Mutations in a nanobody designed against a Ralstonia ribosomal subunit interface protein

Target sequence, possibly a single domain of the protein: MVTHPVEVSFQDVPYSDAIQAAVSRFAARLDRLRCGITRCRAILTSGQATKRGPRCPFTAHIEVEIPGRRLVSDTVSDIDVHVALLGAFQDMVRAMQLAGPGG

Starting nanobody (VHH) sequence: EVQLVESGGGLVQAGGSLGLSCSASGLIFFLVLMGWYRQAPGKQREFVARIVFEDHINYADTVKGRFTISRDNAKNTVYLQMNSLKPEDTAVYYCSSQWGRDTTYWGQGTLVTVSS

Folding the sequences together gives this model.
């Protein structure tokens, strides 16, 4: 169970109980990887197609606050919002590993 | 190191059923997209099924209604239950795991042969 705010912002993306639950589960996993998280937020938007590839109508990124820092994942795009969200969480884990403890 | 190990392949009669499993190690399993692909002789590898999180599933049209993907995060295992098998389902079946958009891990594959 997390003890800090966990939010999902659905910007032109239909609300989904399944996505809300997935974000809450992943936030709990992030707490196990790094102590001191004070806020976790997932941002989902209806993305624009890129010029170089298939259209990717959804984007996702994750924001995590820790004492003295705010970590922001890369924005991940996919035609499937669930894939975009999962990719954004994968990138946040990478960012947390690169930042190091207390970083 | 990441390892994906498929099992459950074999010879089966048309109309029969077969269950595949894939054990994963070296991954943070709940964070990865898991899927199944197949490659028939002389053809390109094609998508079969994937599961995102525990409850978002996609199937190729050619297997929808006959195949079921599932995962067990406690056992780091993904499954593919194949029912109503047809000779055109004959292929080597590969387990896949996606980390990011640029990294896909593959198993060595398990052969499924469906005889008429």
């Amino acid at each position: 169970m997390v003890t800090h705010p966990v939010e999902v912002s659905f910007q032109d993306v239909p609300y989904s109980d399944a996505i809300q639950a997935a974000v809450s589960r992943f936030a709990a996993r992030l707490d196990r990887l790094r102590c001191g998280i004070t806020r976790c937020r997932a941002i989902l938007t209806s993305g624009q197609a890129t010029k170089r590839g298939p259209r990717c109508p959804f984007t996702a990124h994750i924001e995590v606050e820790i004492p003295g820092r705010r970590l922001v994942s890369d924005t991940v795009s996919d035609i499937d919002v669930h894939v975009a969200l999962l990719g954004a969480f994968q990138d946040m884990v990478r960012a947390m590993q690169l930042a190091g403890p207390g970083g | 190191e990441v390892q994906l190990v498929e099992s459950g392949g074999g010879l089966v009669q048309a109309g029969g059923s077969l269950g595949l499993s894939c054990s994963a190690s070296g991954l943070i399993f709940f964070l990865v997209l898991m899927g199944w692909y197949r490659q028939a002789p002389g053809k390109q590898r094609e998508f079969v099924a994937r599961i995102v999180f525990e409850d978002h599933i996609n199937y190729a049209d050619t297997v929808k209604g006959r195949f079921t993907i599932s995962r067990d995060n406690a056992k780091n295992t993904v499954y593919l239950q194949m029912n109503s098998l047809k000779p055109e389902d004959t292929a080597v079946y590969y387990c896949s795991s996606q980390w990011g958009r640029d990294t896909t891990y593959w198993g060595q594959g398990t052969l499924v042969t469906v005889s008429s």

The site is a largely helical surface where the target's nonpolar Ala22, Phe26, Leu85, Leu86 and Val93 are bordered by Arg29, Asp80, His82 and Gln90. The nanobody's CDR1 and CDR2 loops cover the nonpolar patch, CDR2 also reaches Asp80 and His82, and CDR3 lies against Gln90. All structures and outcomes here are computed predictions, and none comes from experiment.

Numbering is sequential along each chain, without an antibody scheme. Mutated residues belong to the binder and their contact partners to the target. Each variant is built on and compared with the reference, the best design so far.

1. Tryptophan goes in place of Phe30, which touches Phe26 and Arg29, and isoleucine in place of Phe53, which touches Ala22, Phe26, His82, Leu85 and Leu86. The pair is expected to help, and the variant becomes the reference. Trp30 additionally reaches target Leu33, Ile53 keeps only Phe26 and His82, and binder Leu31 gains packing against Phe89 and Gln90. This comparison alone cannot apportion the credit.

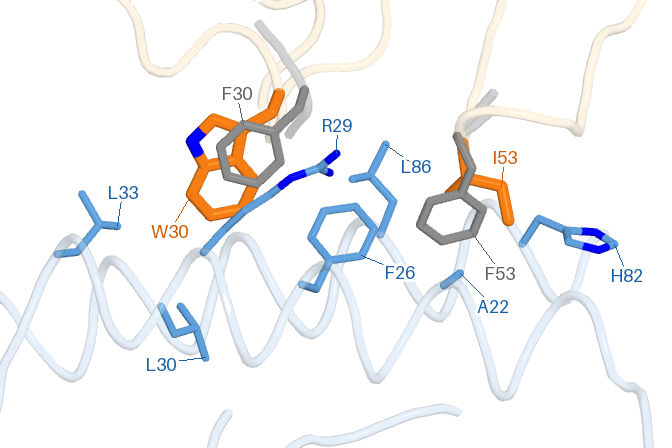
Positions 30 (Phe to Trp) and 53 (Phe to Ile) near target Phe26, Arg29, Leu33 and His82, with old side chains gray, new ones orange and target residues blue. These views use one predicted model apiece and draw its polar contacts as dashes; the discussion ignores those that don't recur across predictions.

2. Phenylalanine returns in place of Ile53, which rests on Phe26 and His82. This is expected to help and is carried forward. The ring meets Ala22, His82, Leu85, Leu86 and Phe89, probably filling the pocket better than isoleucine. The new reference differs from the start only by Trp30, which therefore earns the earlier credit, even though it no longer reaches target Leu33.

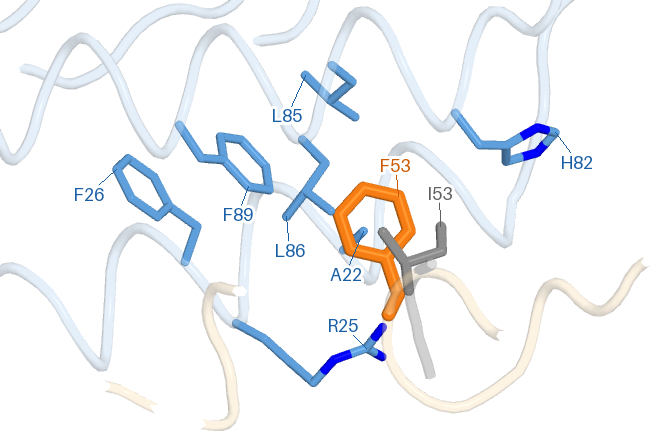
Phenylalanine in place of Ile53, with target Ala22, His82, Leu85, Leu86 and Phe89.

3. Arginine is tried in place of Phe53, whose ring sits among Ala22, His82, Leu85, Leu86 and Phe89. The mutation is expected to hurt badly. Arg53 hydrogen-bonds to His82 but leaves both leucines and Phe89, while binder Glu54 loses its salt bridges to Arg25 and Arg29. A positive charge seems ill suited to a nonpolar pocket near these arginines.

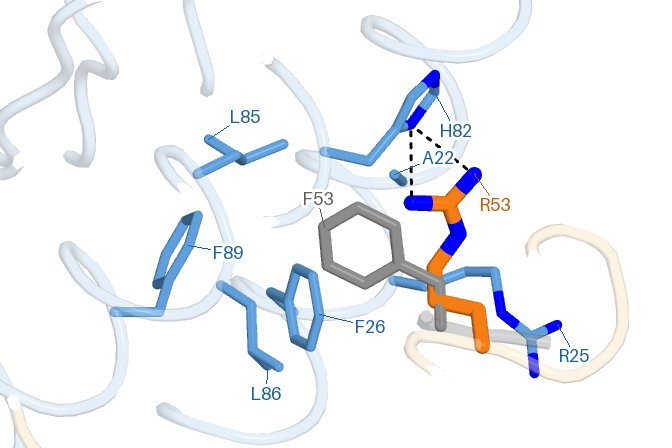
Arginine in place of Phe53, with target Ala22, Arg25 and His82.

4. Tyrosine stands in place of both His56, which hydrogen-bonds to Asp80 and His82, and Gly100, whose backbone bonds to Gln90. Little change is expected, and the reference stays. Tyr56 keeps the Asp80 bond but only packs against His82. Tyr100 retains the backbone bond and adds Asp74, Val76, Gly87 and Asp91. The mutations may offset each other, or both may be neutral.

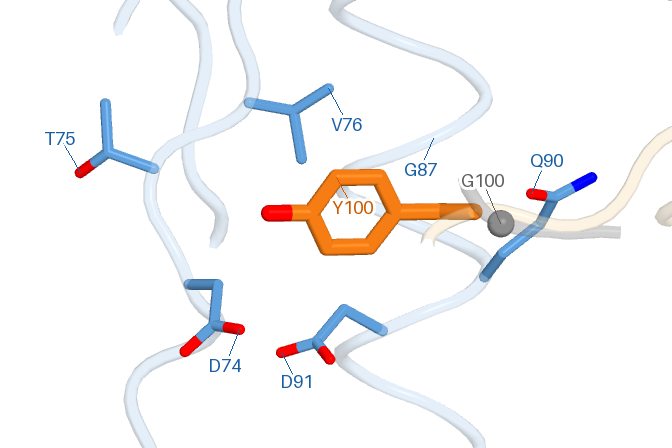
Tyrosine in place of binder Gly100, with target Asp74, Val76, Gln90 and Asp91.

5. Serine goes in place of His56, the hydrogen-bond partner of Asp80 and His82. This variant is expected to hurt considerably. Ser56 still bonds to His82 but not to Asp80, suggesting that a side chain long enough to reach the aspartate matters here.

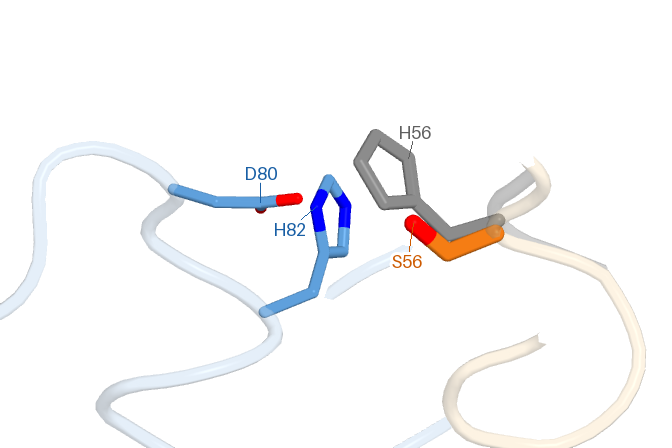
Serine in place of His56, with target Asp80 and His82.

6. This variant has arginine in place of Val32, which grazes Leu86 and Gln90, and tyrosine in place of Phe53, which fills the pocket between Ala22 and Leu86. Together they are expected to hurt. Arg32 remains peripheral. Tyr53 hydrogen-bonds to His82 and gains Phe26 but loses Leu85 and Phe89, and binder His56 loses its own His82 bond. The hydroxyl may compete for that histidine, though the pairing leaves the cause open.

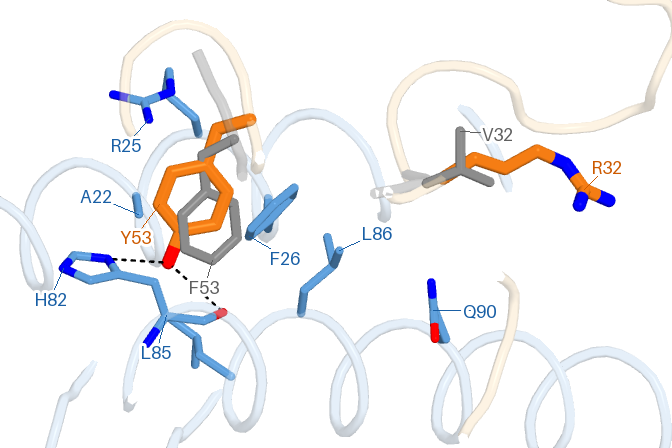
Arginine in place of Val32 and tyrosine in place of Phe53, with target His82, Leu86 and Gln90.

7. Threonine goes in place of Leu31, which contacts Phe89, Gln90 and Val93, and valine in place of Phe53, which contacts Ala22, His82 and the adjoining leucines. The combination is expected to hurt severely. The nanobody cannot be placed reliably on the target, so no new contacts can be described. Shrinking two nonpolar anchors at once is a plausible cause.

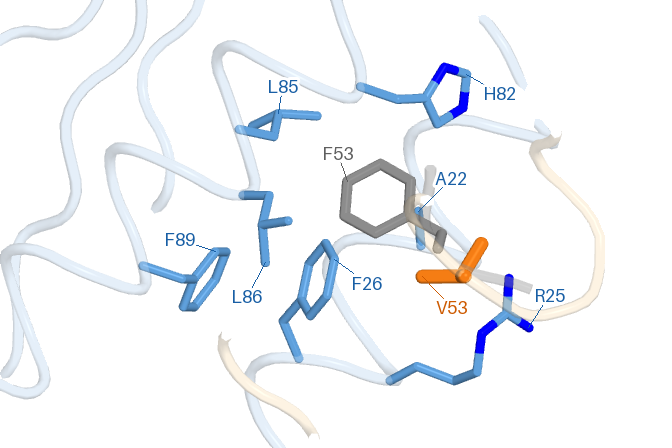
Valine in place of Phe53, with target Ala22, His82, Leu85 and Leu86.

8. Phenylalanine goes in place of Trp30, which lies on Phe26 and Arg29, and asparagine in place of Gly100, backbone-bonded to Gln90. These mutations are expected to hurt. Phe30 keeps both partners, whereas Asn100 only brushes Gln90 and Arg94, and the backbone of binder Trp99 takes up a Gln90 bond. The result fits the earlier preference for tryptophan, although asparagine may contribute.

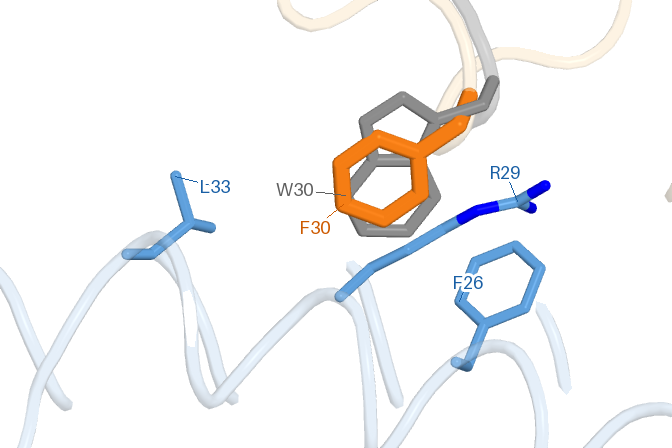
Phenylalanine in place of Trp30, with target Phe26, Arg29 and Leu33.

9. Methionine is put in place of Leu31, which touches Phe89, Gln90 and Val93, and tryptophan in place of Phe53, in the pocket by His82. The pair is expected to hurt greatly. Both new residues gain Phe26 and lose Phe89, and Trp53 hydrogen-bonds to His82. Contacts remain extensive and do not readily explain so large a drop.

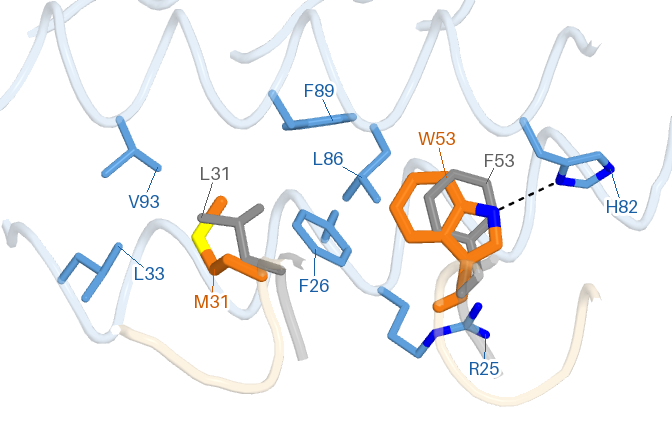
Methionine in place of Leu31 and tryptophan in place of Phe53, with target Phe26, His82, Phe89 and Val93.

10. Tyrosine goes in place of Val52, which sits against His82 and Leu86. It is expected to hurt. Tyr52 trades Leu86 for Val83 and hydrogen-bonds to Asp80, while binder Arg50 and His56 both lose their links to that aspartate. The bulky ring apparently displaces more useful interactions than it supplies.

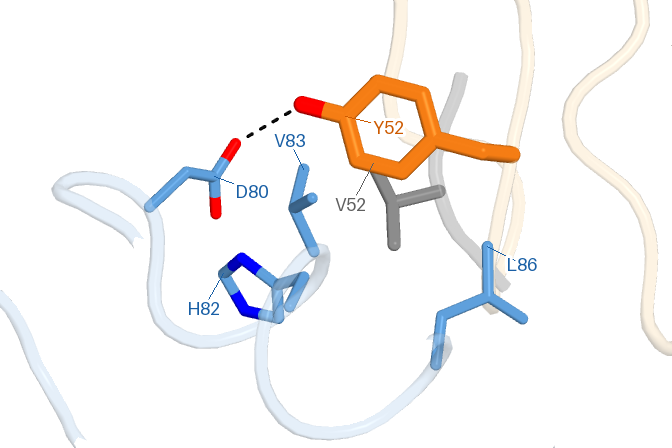
Tyrosine in place of Val52, with target Asp80, His82, Val83 and Leu86.

11. Phenylalanine stands in place of His56, bonded to Asp80 and His82, and glutamine in place of Trp99, which covers target Gln90, Gly100 and Pro101. The expectation is that they hurt. Phe56 packs against Ala18, Ile19 and His82 without hydrogen bonds, and Gln99 scarcely meets Gln90. Losing the Asp80 bond echoes variant 5, but the lost tryptophan packing may also count.

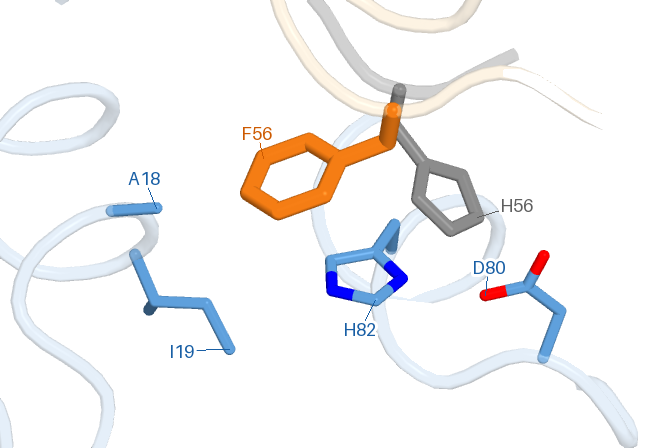
Phenylalanine in place of His56, with target Ala18, Ile19, Asp80 and His82.

12. Phenylalanine goes in place of Leu31, next to Phe89, Gln90 and Val93, and arginine in place of Gly100, backbone-bonded to Gln90. This is expected to hurt substantially. Phe31 spreads onto target Phe26, Arg29, Leu30 and Leu33, and binder Trp30 loses Phe26. Arg100 forms a salt bridge with Asp91 but approaches Arg94. Crowding within CDR1, charge repulsion or both could be responsible.

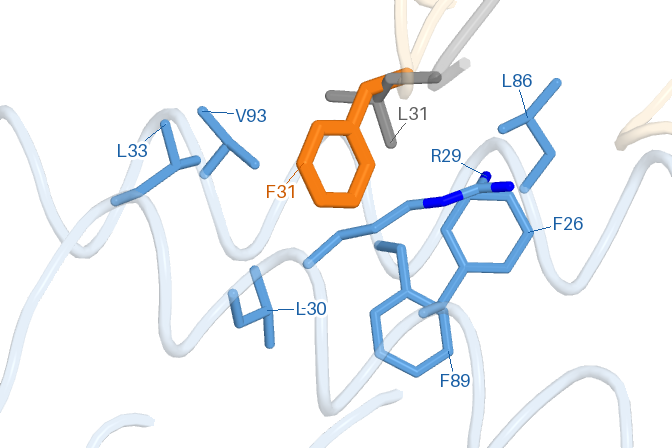
Phenylalanine in place of Leu31, with target Phe26, Arg29, Leu30 and Leu33.

13. Tyrosine is tried in place of Trp99, which covers target Gln90, Gly100 and Pro101, and methionine in place of Arg101, which has no consistent partner in the reference. They are expected neither to help nor to hurt, and are not kept. Tyr99 packs against Gln90 and bonds to its backbone, while Met101 also lacks a stable contact. An aromatic ring beside Gln90 may suffice.

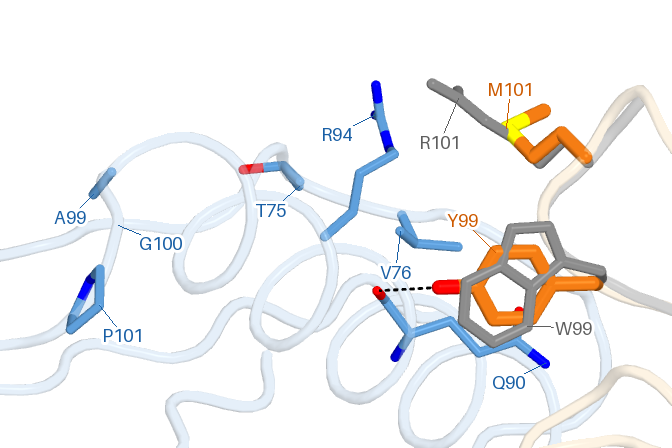
Tyrosine in place of Trp99 and methionine in place of Arg101, with target Gln90, Arg94 and Pro101.

14. Aspartate goes in place of Asn58, in marginal contact with Asp80. No appreciable change is expected, so asparagine stays. Asp58 brings a negative charge near Asp80, perhaps tolerated because water screens it at the rim of the interface.

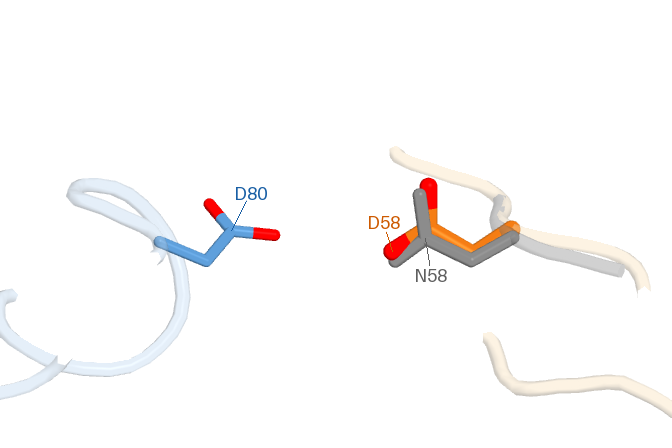
Aspartate in place of Asn58, with target Asp80.

15. The sole mutation is tyrosine in place of Phe53, which touches Ala22, His82, Leu85, Leu86 and Phe89. The added hydroxyl is expected to hurt. Tyr53 gains Phe26 and bonds to the side chain and backbone of His82, but leaves both leucines and Phe89. Binder His56 again loses its His82 bond, supporting the competition proposed for variant 6.

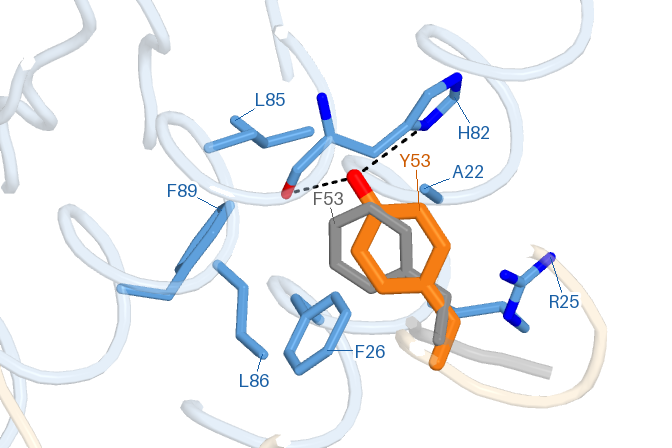
Tyrosine in place of Phe53, with target Phe26, His82, Leu85 and Leu86.

16. Tyrosine goes in place of Trp30, which lies across Phe26 and Arg29. The exchange is expected to hurt. Tyr30 retains only Arg29, and binder Leu31 stops packing against Gln90. The larger indole probably covers this patch better than a single ring does.

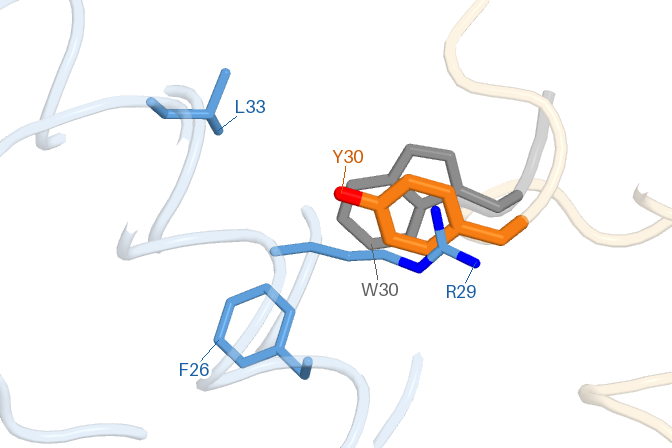
Tyrosine in place of Trp30, with target Phe26, Arg29 and Leu33.

17. Isoleucine stands in place of Leu31, which touches Phe89, Gln90 and Val93, and lysine in place of Arg50, salt-bridged to Asp80. The expected effect is roughly neutral, and the reference is unchanged. Ile31 keeps those contacts and adds Phe26, while Lys50 loses the bridge and merely skims Val83. Either the bridge is dispensable or isoleucine compensates.

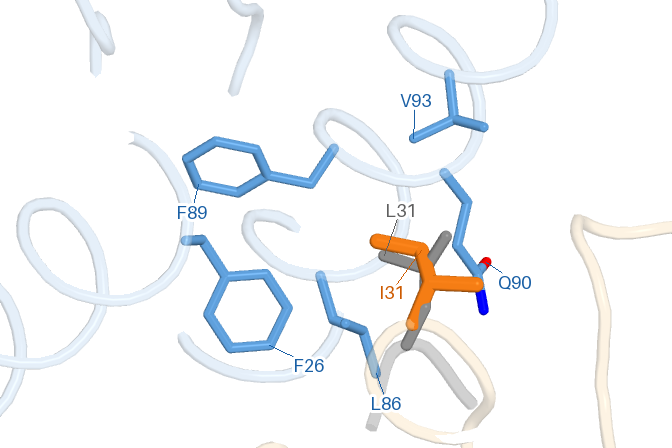
Isoleucine in place of Leu31, with target Phe26, Phe89, Gln90 and Val93.

18. Alanine goes in place of Val32, which only grazes Leu86 and Gln90. The mutation is expected to help and is retained. Ala32 makes equally little contact, but binder Trp30 gains target Leu33, binder Val52 gains Val83, and binder Phe53 exchanges Phe89 for Phe26. The benefit seems indirect, perhaps because a smaller side chain lets neighbouring residues settle against the target.

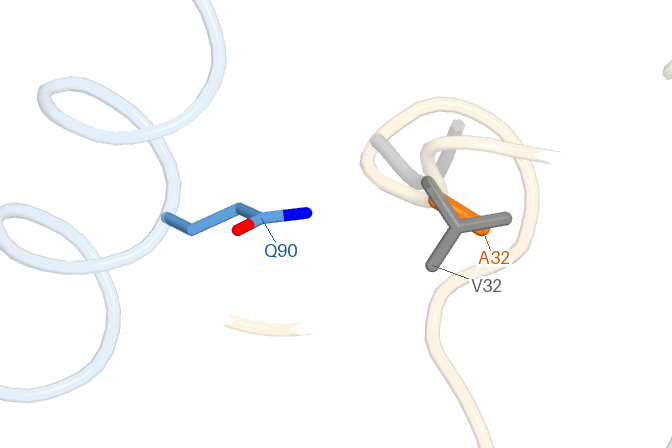
Alanine in place of Val32, with target Gln90.

The best design overall is variant 18, which differs from the start by tryptophan in place of Phe30 and alanine in place of Val32. Together these mutations are expected to help greatly, and the interface is modelled with confidence.

Final sequence: EVQLVESGGGLVQAGGSLGLSCSASGLIFWLALMGWYRQAPGKQREFVARIVFEDHINYADTVKGRFTISRDNAKNTVYLQMNSLKPEDTAVYYCSSQWGRDTTYWGQGTLVTVSS

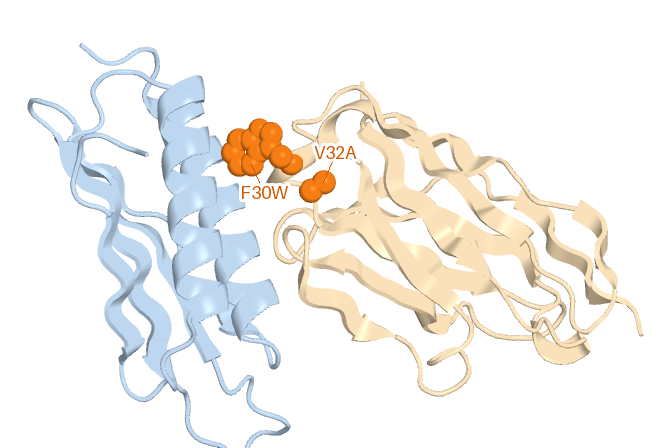
The whole final complex, with the target pale blue, the binder pale orange and the side chains of binder Trp30 and Ala32 as orange spheres.

The predictions favor a closely fitted nonpolar core, carried by binder positions 30, 31, 52 and 53. Tryptophan is preferred at 30, over target Phe26 and Arg29. Position 31 suits leucine, and apparently isoleucine, against Phe89 and Val93. Valine at 52 and phenylalanine at 53 cover the region around His82 and Leu86, and alanine is preferred to valine at the peripheral position 32.

Around this core, the predictions favor binder His56 bonded to Asp80 and His82. The best design also pairs binder Glu54 with Arg25 and Arg29, and holds target Gln90 with backbone hydrogen bonds and an aromatic residue at binder position 99. Binder positions 58 and 101 appear tolerant. Changes to avoid are a positive charge, a hydroxyl or a smaller aliphatic side chain at 53, a bulky ring at 52, and a residue at 56 that cannot bond to Asp80. Larger residues at 31 are suspect, though tested only alongside other mutations. A new hydrogen bond is not favored when it disturbs existing packing or takes a neighbour's partner.